# Antibody interface edits against the archaeal UPF0201 protein IPdc08_01048

The target was IPdc08_01048, an archaeal UPF0201 protein, or possibly one domain of it. The site combined helix surfaces with neighboring strands and loops, placing a hydrophobic patch beside lysines and acidic residues. The binder was an antibody Fv. All structures and outcomes described here were computed rather than measured, and remain plausible but unverified predictions.

Target sequence: MKISLKAVIYPTENSEKVSKAVKNIFPDLKLEVEKRKGYSVIKGKAKEIKALEKLYKMLRKEKILDTARNALMRTKQEDKVFFTINKQAAYVGRLNFSVESTLGAIEVEIEDGNIDVFIDWLAPETFEGKEI

Starting design: VH: DVQLQESGPSLVKPSQTLSLTCSVTGDSIFDNGWSWIRKFPGNRLEYMGYVDDDGDTYYNPSLKSRISITRDTSKNQYYLDLNSVTTEDTATYYCANLRGYYWGQGTLVTVSA VL: DIVLTQSPATLSVTPGNSVSLSCRASQSVSPFLHWYQQKSHESPRLLIKFATTLESGIPSRFSGSGSGTDFTLSINSVETEDFGMYFCQQLYELPYTFGGGTKLEIK

The predicted pose of the binder on its target:
Amino acid sequence: MKISLKAVIYPTENSEKVSKAVKNIFPDLKLEVEKRKGYSVIKGKAKEIKALEKLYKMLRKEKILDTARNALMRTKQEDKVFFTINKQAAYVGRLNFSVESTLGAIEVEIEDGNIDVFIDWLAPETFEGKEI
Amino acid sequence: DVQLQESGPSLVKPSQTLSLTCSVTGDSIFDNGWSWIRKFPGNRLEYMGYVDDDGDTYYNPSLKSRISITRDTSKNQYYLDLNSVTTEDTATYYCANLRGYYWGQGTLVTVSA
Amino acid sequence: DIVLTQSPATLSVTPGNSVSLSCRASQSVSPFLHWYQQKSHESPRLLIKFATTLESGIPSRFSGSGSGTDFTLSINSVETEDFGMYFCQQLYELPYTFGGGTKLEIK
């Protein structure tokens, strides 16, 4: 499994707040900040399922498994999925998969030879609001 | 089909470096990493580490500073180097893909004076 | 490290009978657990992936069950070729640790 994370930090944004937004969802990810011309980029990598444990728990606490599954299934290709998390929501400890900000989102890519097992683990199908 | 085969010495003296090669043949769309695992006398298995398709590595903390895993993509090979071996490193060494679907036949390495 | 405890250490069975082998994890790893068979002088052979999925080419008398911390490998009507060692491995957290094994032997 490969987990890749990227979030752009625009000049009008506070880099400490963007970093906190990322760490609220991915507390165990090791983050690097790369400076670019006119902006910065937070990058993170991990190679084990444990790095997604907080996300797994948040999806269930906020009862948004169906939304998350739809987002994953829309982007599934070969052995990859891609999804985005709203920065502003993440900063306050909430999950939102919309990309409605001109300042971008937290971009996450998951690559796994058994991507269907990953999708079913993270965001299983539900019946009457319960996991099945 | 993916096939893996270990090669290297069967006998190594204490304090030397144990060096093994894994030769990989065939295709696999599910694999992005290649592992080393060893089985001690008494049937205890230990996950040693891996190298992935980007060249990134993981080493078990129990072997940290003694282990190195490298690859040569042009030869379809990856390698284990274990430094400063003792008799406690006597084991059957396996190469395997990261997900555990494909294993080599294993090679017994004895560390003895 | 996640510790996997397999029990029993040795299981004696008459061919034709059914058995269950236990693997207990020190924390939840579900479903990221594999079961392997290893016969004398052979490499490990994957039997069950992700706790419950039978690997291609493995006889249907093998099945996996369990969730959370408790996992079971079941062999319905043991055959003589089934004798050997059985290991579980977790793939939730590095290092991807193994259980101590269960030896399945003829009674």
């Amino acid at each position: 499994m490969k987990i890749s994370l990227k979030a752009v930090i625009y000049p009008t944004e506070n880099s400490e707040k963007v970093s906190k937004a990322v760490k609220n969802i991915f507390p165990d990810l090791k983050l690097e900040v790369e400076k670019r011309k006119g902006y910065s980029v937070i990058k993170g990598k991990a190679k084990e399922i444990k790095a997604l444990e907080k996300l797994y728990k948040m999806l269930r606490k906020e009862k948004i498994l169906d939304t998350a599954r739809n987002a994953l299934m829309r982007t599934k290709q070969e052995d990859k999925v891609f999804f985005t998390i709203n920065k502003q929501a993440a900063y306050v400890g909430r999950l939102n998969f919309s990309v409605e900000s001109t300042l971008g989102a937290i971009e996450v890519e998951i690559e796994d030879g058994n991507i269907d097992v990953f999708i079913d683990w993270l965001a299983p199908e539900t019946f009457e609001g319960k996991e099945i | 089909d993916v096939q893996l085969q270990e090669s290297g010495p069967s006998l190594v003296k204490p304090s030397q470096t144990l060096s093994l090669t894994c030769s990989v043949t065939g295709d696999s769309i599910f694999d992005n990493g290649w592992s080393w695992i060893r089985k001690f006398p008494g049937n205890r298995l230990e996950y040693m580490g891996y190298v992935d398709d980007d060249g990134d590595t993981y080493y078990n903390p129990s072997l940290k500073s003694r282990i190195s895993i490298t690859r040569d993509t042009s030869k379809n090979q990856y390698y284990l180097d274990l430094n400063s071996v003792t008799t406690e490193d006597t084991a059957t060494y396996y190469c395997a893909n990261l997900r555990g679907y494909y294993w080599g036949q294993g090679t017994l390495v004895t560390v003895s004076a | 490290d996640i510790v996997l405890t397999q029990s029993p250490a040795t299981l004696s069975v008459t061919p034709g009978n059914s058995v269950s082998l236990s693997c207990r994890a020190s924390q939840s790893v579900s479903p990221f657990l594999h079961w392997y068979q290893q016969k004398s002088h052979e490499s490990p052979r994957l039997l069950i992936k992700f706790a419950t999925t039978l690997e291609s080419g493995i006889p249907s008398r093998f099945s996996g069950s369990g969730s959370g911390t408790d996992f079971t490998l079941s062999i319905n009507s043991v055959e003589t070729e089934d004798f050997g060692m059985y290991f579980c491995q977790q793939l939730y957290e590095l290092p991807y640790t193994f259980g101590g094994g269960t030896k399945l032997e003829i009674k």

The prefixes H: and L: mark the binder's heavy and light chains, and residues without a prefix belong to the target. Numbering is sequential along each chain and follows no antibody scheme.

In the starting design, heavy-chain CDR-H2 faced K2 and K47, while H:Y101 hydrogen-bonded to N114. On the light chain, CDR-L1 and CDR-L2 covered I49, N114, V117 and W121, and CDR-L3 ran along the stretch from K47 to E53. This design served as the running best at the outset.

## Step 1: H:R99→K/L:P31→R

In this model, H:R99→K/L:P31→R appeared to leave the binder far worse at binding the target. H:R99 in CDR-H3 had only grazed D112 and N114, and L:P31 in CDR-L1 had rested against W121. The edited binder could not be placed reliably, so its contacts were unknown. Exchanging a compact proline for a long, charged side chain may have disturbed the packing at W121, but the effects of the edits could not be separated. Neither was kept.

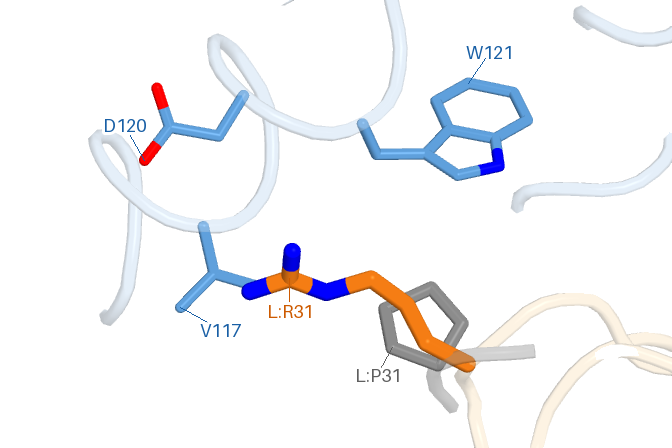
The L:P31→R edit near target V117, D120 and W121, with the old side chain in gray, the new one in orange and target residues in blue. In every panel, a dashed line is a polar contact in that particular model; the text goes by what most predictions agree on, which may be fewer bonds.

## Step 2: L:F50→M

When the binder took on L:F50→M, its predicted engagement with the target was impaired. Phenylalanine and methionine at this CDR-L2 position both lay against N114 and V117, so the contacts alone did not explain the difference. A rigid, flat ring may have covered this surface better than a flexible chain. L:F50 was retained.

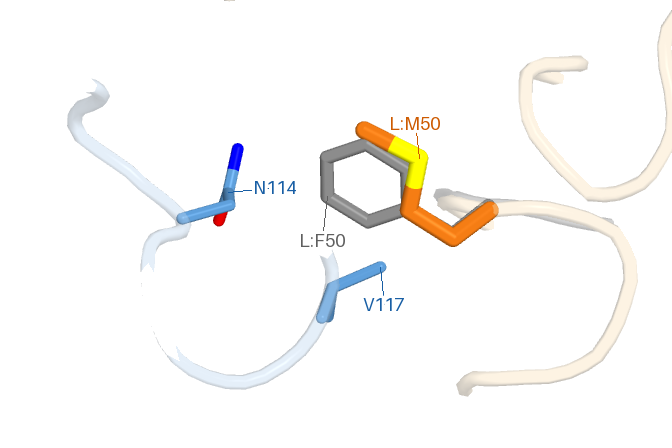
The L:F50→M edit with target N114 and V117.

## Step 3: L:T53→R

Predicted binding with L:T53→R held about level. The threonine in CDR-L2 had made no lasting contact, whereas arginine formed a salt bridge with D116 and leaned on V117. The cost of ordering a long side chain and stripping water from its charge may have canceled the benefit. The edit was not carried forward.

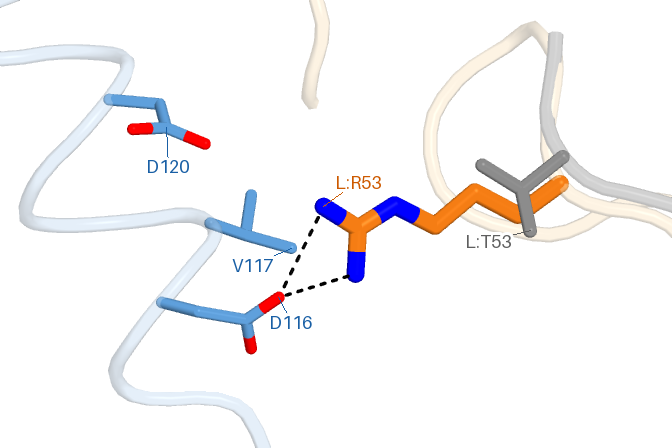
The L:T53→R edit with target D116, V117 and D120.

## Step 4: H:R99→M

In the model, H:R99→M appeared to make the binder much poorer at binding the target. Arginine's glancing contact with D112 and N114 gave way to a complex with no dependable arrangement. So light a contact did not account for so large a loss. Arginine may have supplied a favorable charge near D112 or supported the shape of CDR-H3, and it stayed in place.

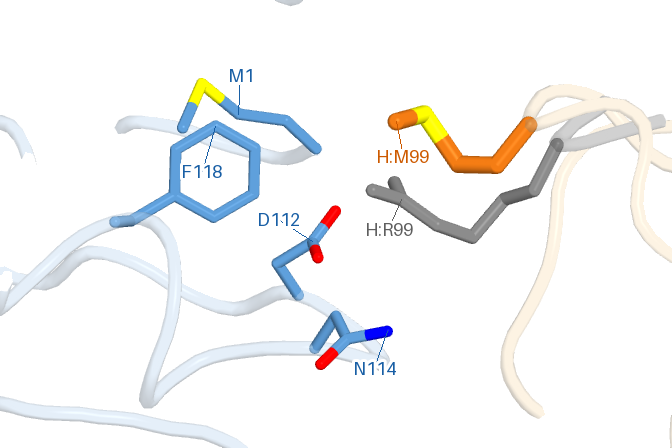
The H:R99→M edit with target M1, D112, N114 and F118.

## Step 5: H:R99→H

With H:R99→H in the binder, engagement was predicted to be severely impaired. Where arginine had brushed D112 and N114, the shorter, largely neutral histidine yielded no trustworthy geometry, and it was discarded. Together with the methionine result, this suggested a need for arginine's reach and charged guanidinium group. The lysine variant fitted that reading, although it had carried a second edit.

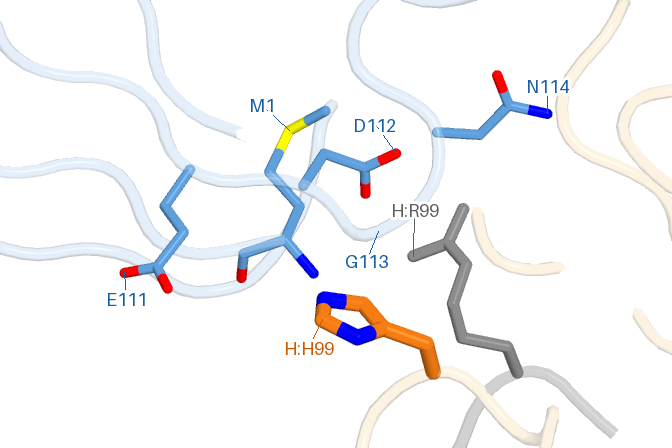
The H:R99→H edit with target M1, E111, D112, G113 and N114.

## Step 6: L:F32→L/L:F50→Y

Computed binding with L:F32→L/L:F50→Y worsened sharply. L:F32 in CDR-L1 had covered I49 and W121, and L:F50 had covered N114 and V117. After the edits, the binder's position was too uncertain to assign contacts. Leucine may have underfilled the hydrophobic patch, or the tyrosine hydroxyl may have fitted poorly, but neither could be singled out. Both phenylalanines were retained.

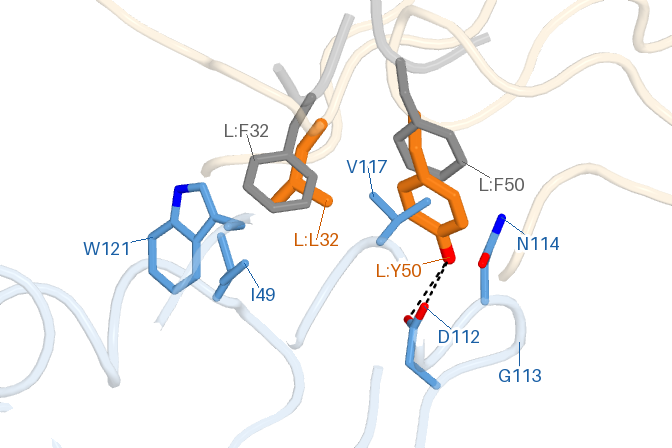
The L:F32→L/L:F50→Y edits with target I49, D112, G113, N114, V117 and W121.

## Step 7: L:Y96→F

In this model, L:Y96→F appeared to leave the binder better at binding the target. The tyrosine in CDR-L3 had hydrogen-bonded to the backbone of K47. Phenylalanine, which lacks the hydroxyl, settled against E48 instead.

Heavy-chain contacts changed as well. H:N32 gained a backbone hydrogen bond with K47, and H:D52 formed a salt bridge with K45 and packed against K47, while H:D54 lost its salt bridge with K2. Removing the hydroxyl may have let the whole Fv seat more favorably. This design became the running best.

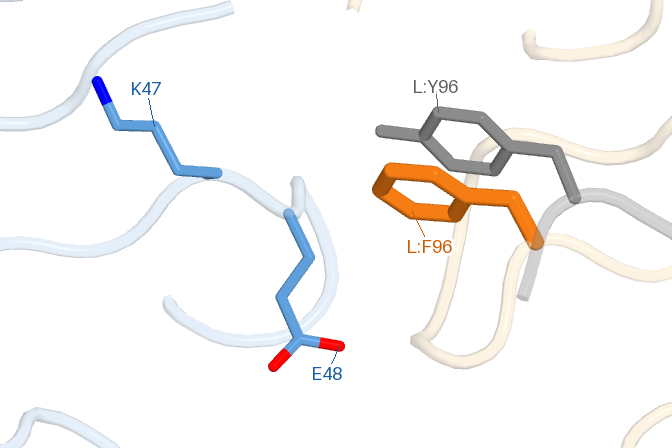
The L:Y96→F edit with target K47 and E48.

## Step 8: L:Y92→K/L:E93→H

Once the binder took on L:Y92→K/L:E93→H, its modelled engagement was greatly impaired. In CDR-L3, L:Y92 had met I49 and K50 through packing and backbone-to-backbone hydrogen bonds, and had also hydrogen-bonded to E53. L:E93 had lain against K50 and formed a salt bridge with it. No reliable complex emerged for the variant. Losing the ring, or making the loop more positive beside K50, could have been responsible. Both edits were dropped.

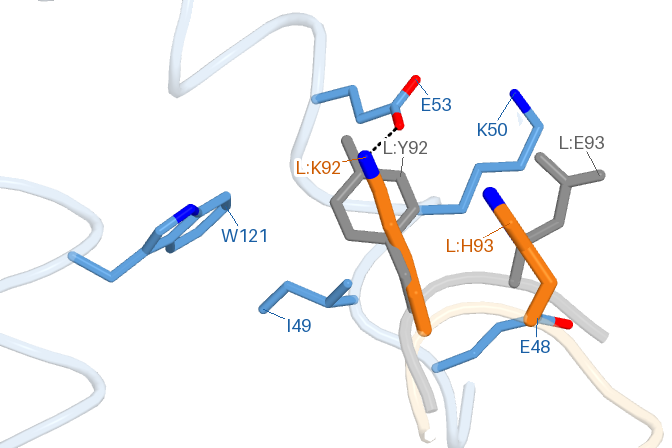
The L:Y92→K/L:E93→H edits with target E48, I49, K50, E53 and W121.

## Step 9: H:D53→E/L:Y92→F

Predicted binding with H:D53→E/L:Y92→F improved. In the running best, H:D53 of CDR-H2 no longer had a stable partner, but the longer glutamate formed salt bridges with K2 and K47. L:F92 preserved the backbone hydrogen bonds and packing with I49 and K50, and rested against target E53 where tyrosine had hydrogen-bonded to it. The gain could have come from the acid's extra reach, the less polar ring or both. The pair entered the running best.

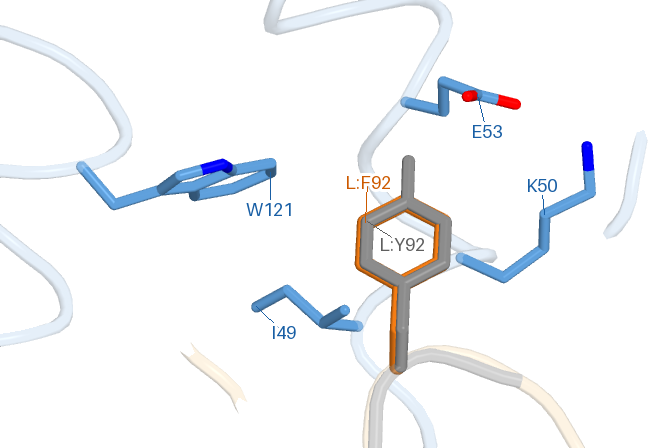
The L:Y92→F edit with target I49, K50, E53 and W121.

## Step 10: H:D52→E

As modelled, H:D52→E left the binder far worse at binding the target. The aspartate in CDR-H2 had paired with K45 while lying against K47. Glutamate stayed against K47 and switched its salt bridge to that lysine, and neighboring H:E53 lost its bridges to K2 and K47.

New contacts of H:F30 with D79 and L:F32 with F118, and a renewed salt bridge from L:E93 to K50, did not compensate. The longer acid probably upset the pairing between this loop and the lysines. H:D52 was retained.

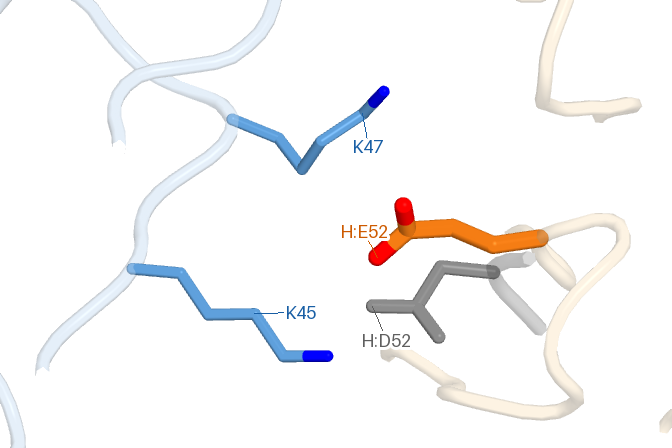
The H:D52→E edit with target K45 and K47.

## Step 11: L:S30→Y

When the binder took on L:S30→Y, its predicted engagement was enhanced. The small serine in CDR-L1 had scarcely reached W121. Tyrosine packed against target E53, Y56 and W121 and hydrogen-bonded to E53. A large ring with a polar tip apparently suited this partly aromatic, partly charged surface. The edit joined the running best.

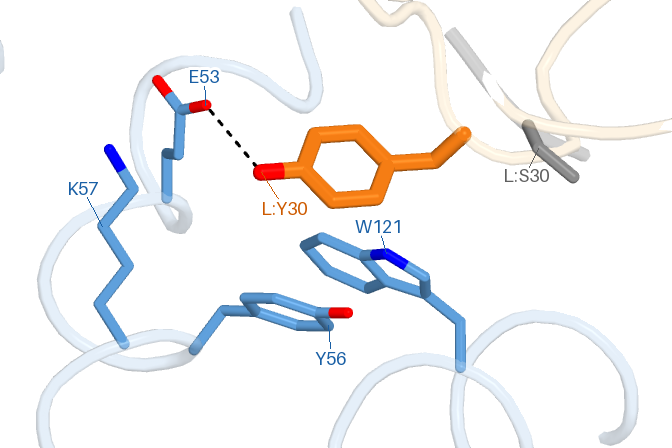
The L:S30→Y edit with target E53, Y56, K57 and W121.

## Step 12: H:D52→S

Computed binding with H:D52→S worsened greatly. Serine lost the salt bridge to K45 and only skimmed K47, against which aspartate had packed. Because the longer glutamate had also fared badly, this position seemed to require both a negative charge and a short side chain. The edit was discarded.

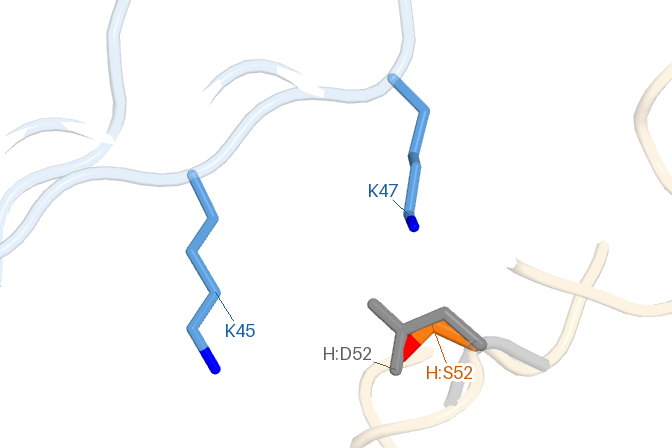
The H:D52→S edit with target K45 and K47.

## Step 13: L:E93→Q

In this model, L:E93→Q appeared to leave the binder no better or worse at binding the target. In the running best, L:E93 lay against K50 without a salt bridge, and the similarly sized, neutral glutamine did the same. Charge therefore seemed dispensable here. The running best kept its glutamate.

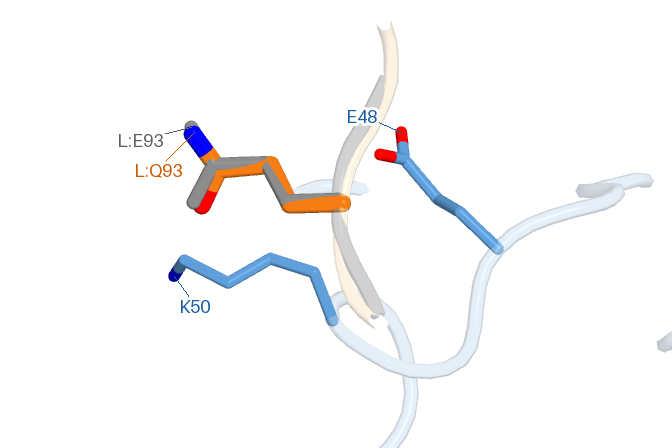
The L:E93→Q edit with target E48 and K50.

## Step 14: L:F92→L

With L:F92→L in the binder, engagement was predicted to be strongly impaired. Leucine kept the backbone hydrogen bonds with I49 and K50 and still touched I49, but lost the ring's packing against K50 and target E53. Elsewhere, L:Y30 lost its hold on target E53 and H:Y101 lost its hydrogen bond to N114, although L:P31 gained contact with V117. The ring probably helped position the surrounding interface as well as filling space, and L:F92 was retained.

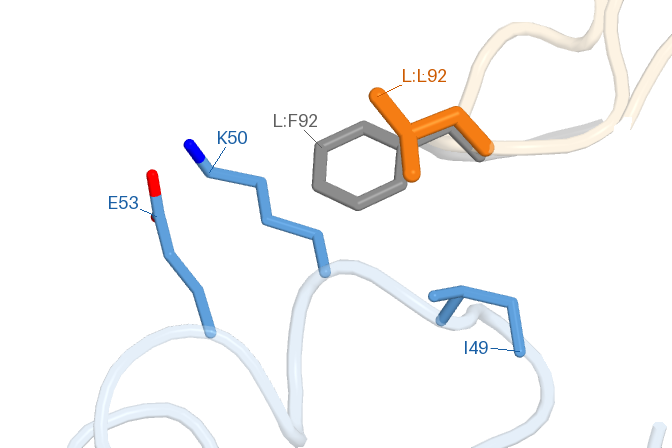
The L:F92→L edit with target I49, K50 and E53.

## The design with H:D53→E/L:S30→Y/L:Y92→F/L:Y96→F

The best design overall came from step 11 and included the edits from steps 7 and 9. It was predicted to bind far better than the starting design, and its interface was modelled with confidence.

Final design: VH: DVQLQESGPSLVKPSQTLSLTCSVTGDSIFDNGWSWIRKFPGNRLEYMGYVDEDGDTYYNPSLKSRISITRDTSKNQYYLDLNSVTTEDTATYYCANLRGYYWGQGTLVTVSA VL: DIVLTQSPATLSVTPGNSVSLSCRASQSVYPFLHWYQQKSHESPRLLIKFATTLESGIPSRFSGSGSGTDFTLSINSVETEDFGMYFCQQLFELPFTFGGGTKLEIK

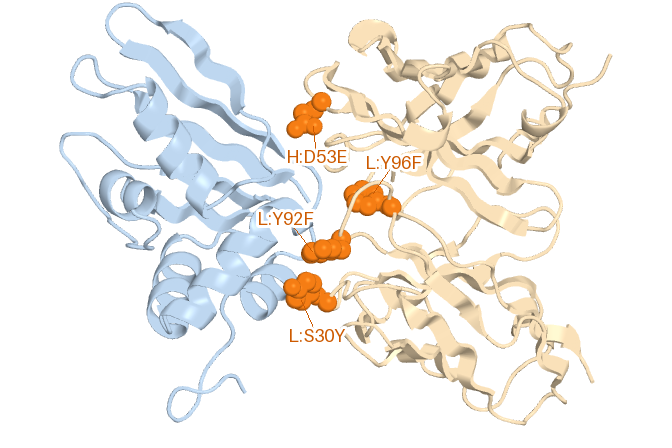
The whole final complex, with the target in pale blue, the binder in pale orange and side chains that differ from the start as orange spheres.

## What the predictions favored

Opposite target K2, K45 and K47, the predictions favored an acidic CDR-H2 with side chains of suitable length. The short H:D52 paired with K45, as did H:D54 and H:D56 in the final complex, while the longer H:E53 reached K2 and K47. H:N32, H:Y50 and H:L98 also surrounded K47.

Across the helices and adjoining loops, they favored aromatic light-chain residues: L:Y30 against target E53, Y56 and W121, L:F50 against N114 and V117, L:F92 against I49, K50 and E53, and L:F96 against E48. L:P31 and L:F32 completed the cover of W121, though neither was edited alone. Backbone hydrogen bonds involving L:F92 and L:L94 secured CDR-L3, and H:Y101 bonded to N114.

The predictions argued against replacing H:R99 despite its faint contacts, lengthening or neutralizing H:D52, and trading the rings of L:F50 or L:F92 for nonaromatic side chains. Adding charge at L:T53 or removing it at L:E93 made little difference, so a salt bridge or a complementary charge was not by itself enough to improve predicted binding.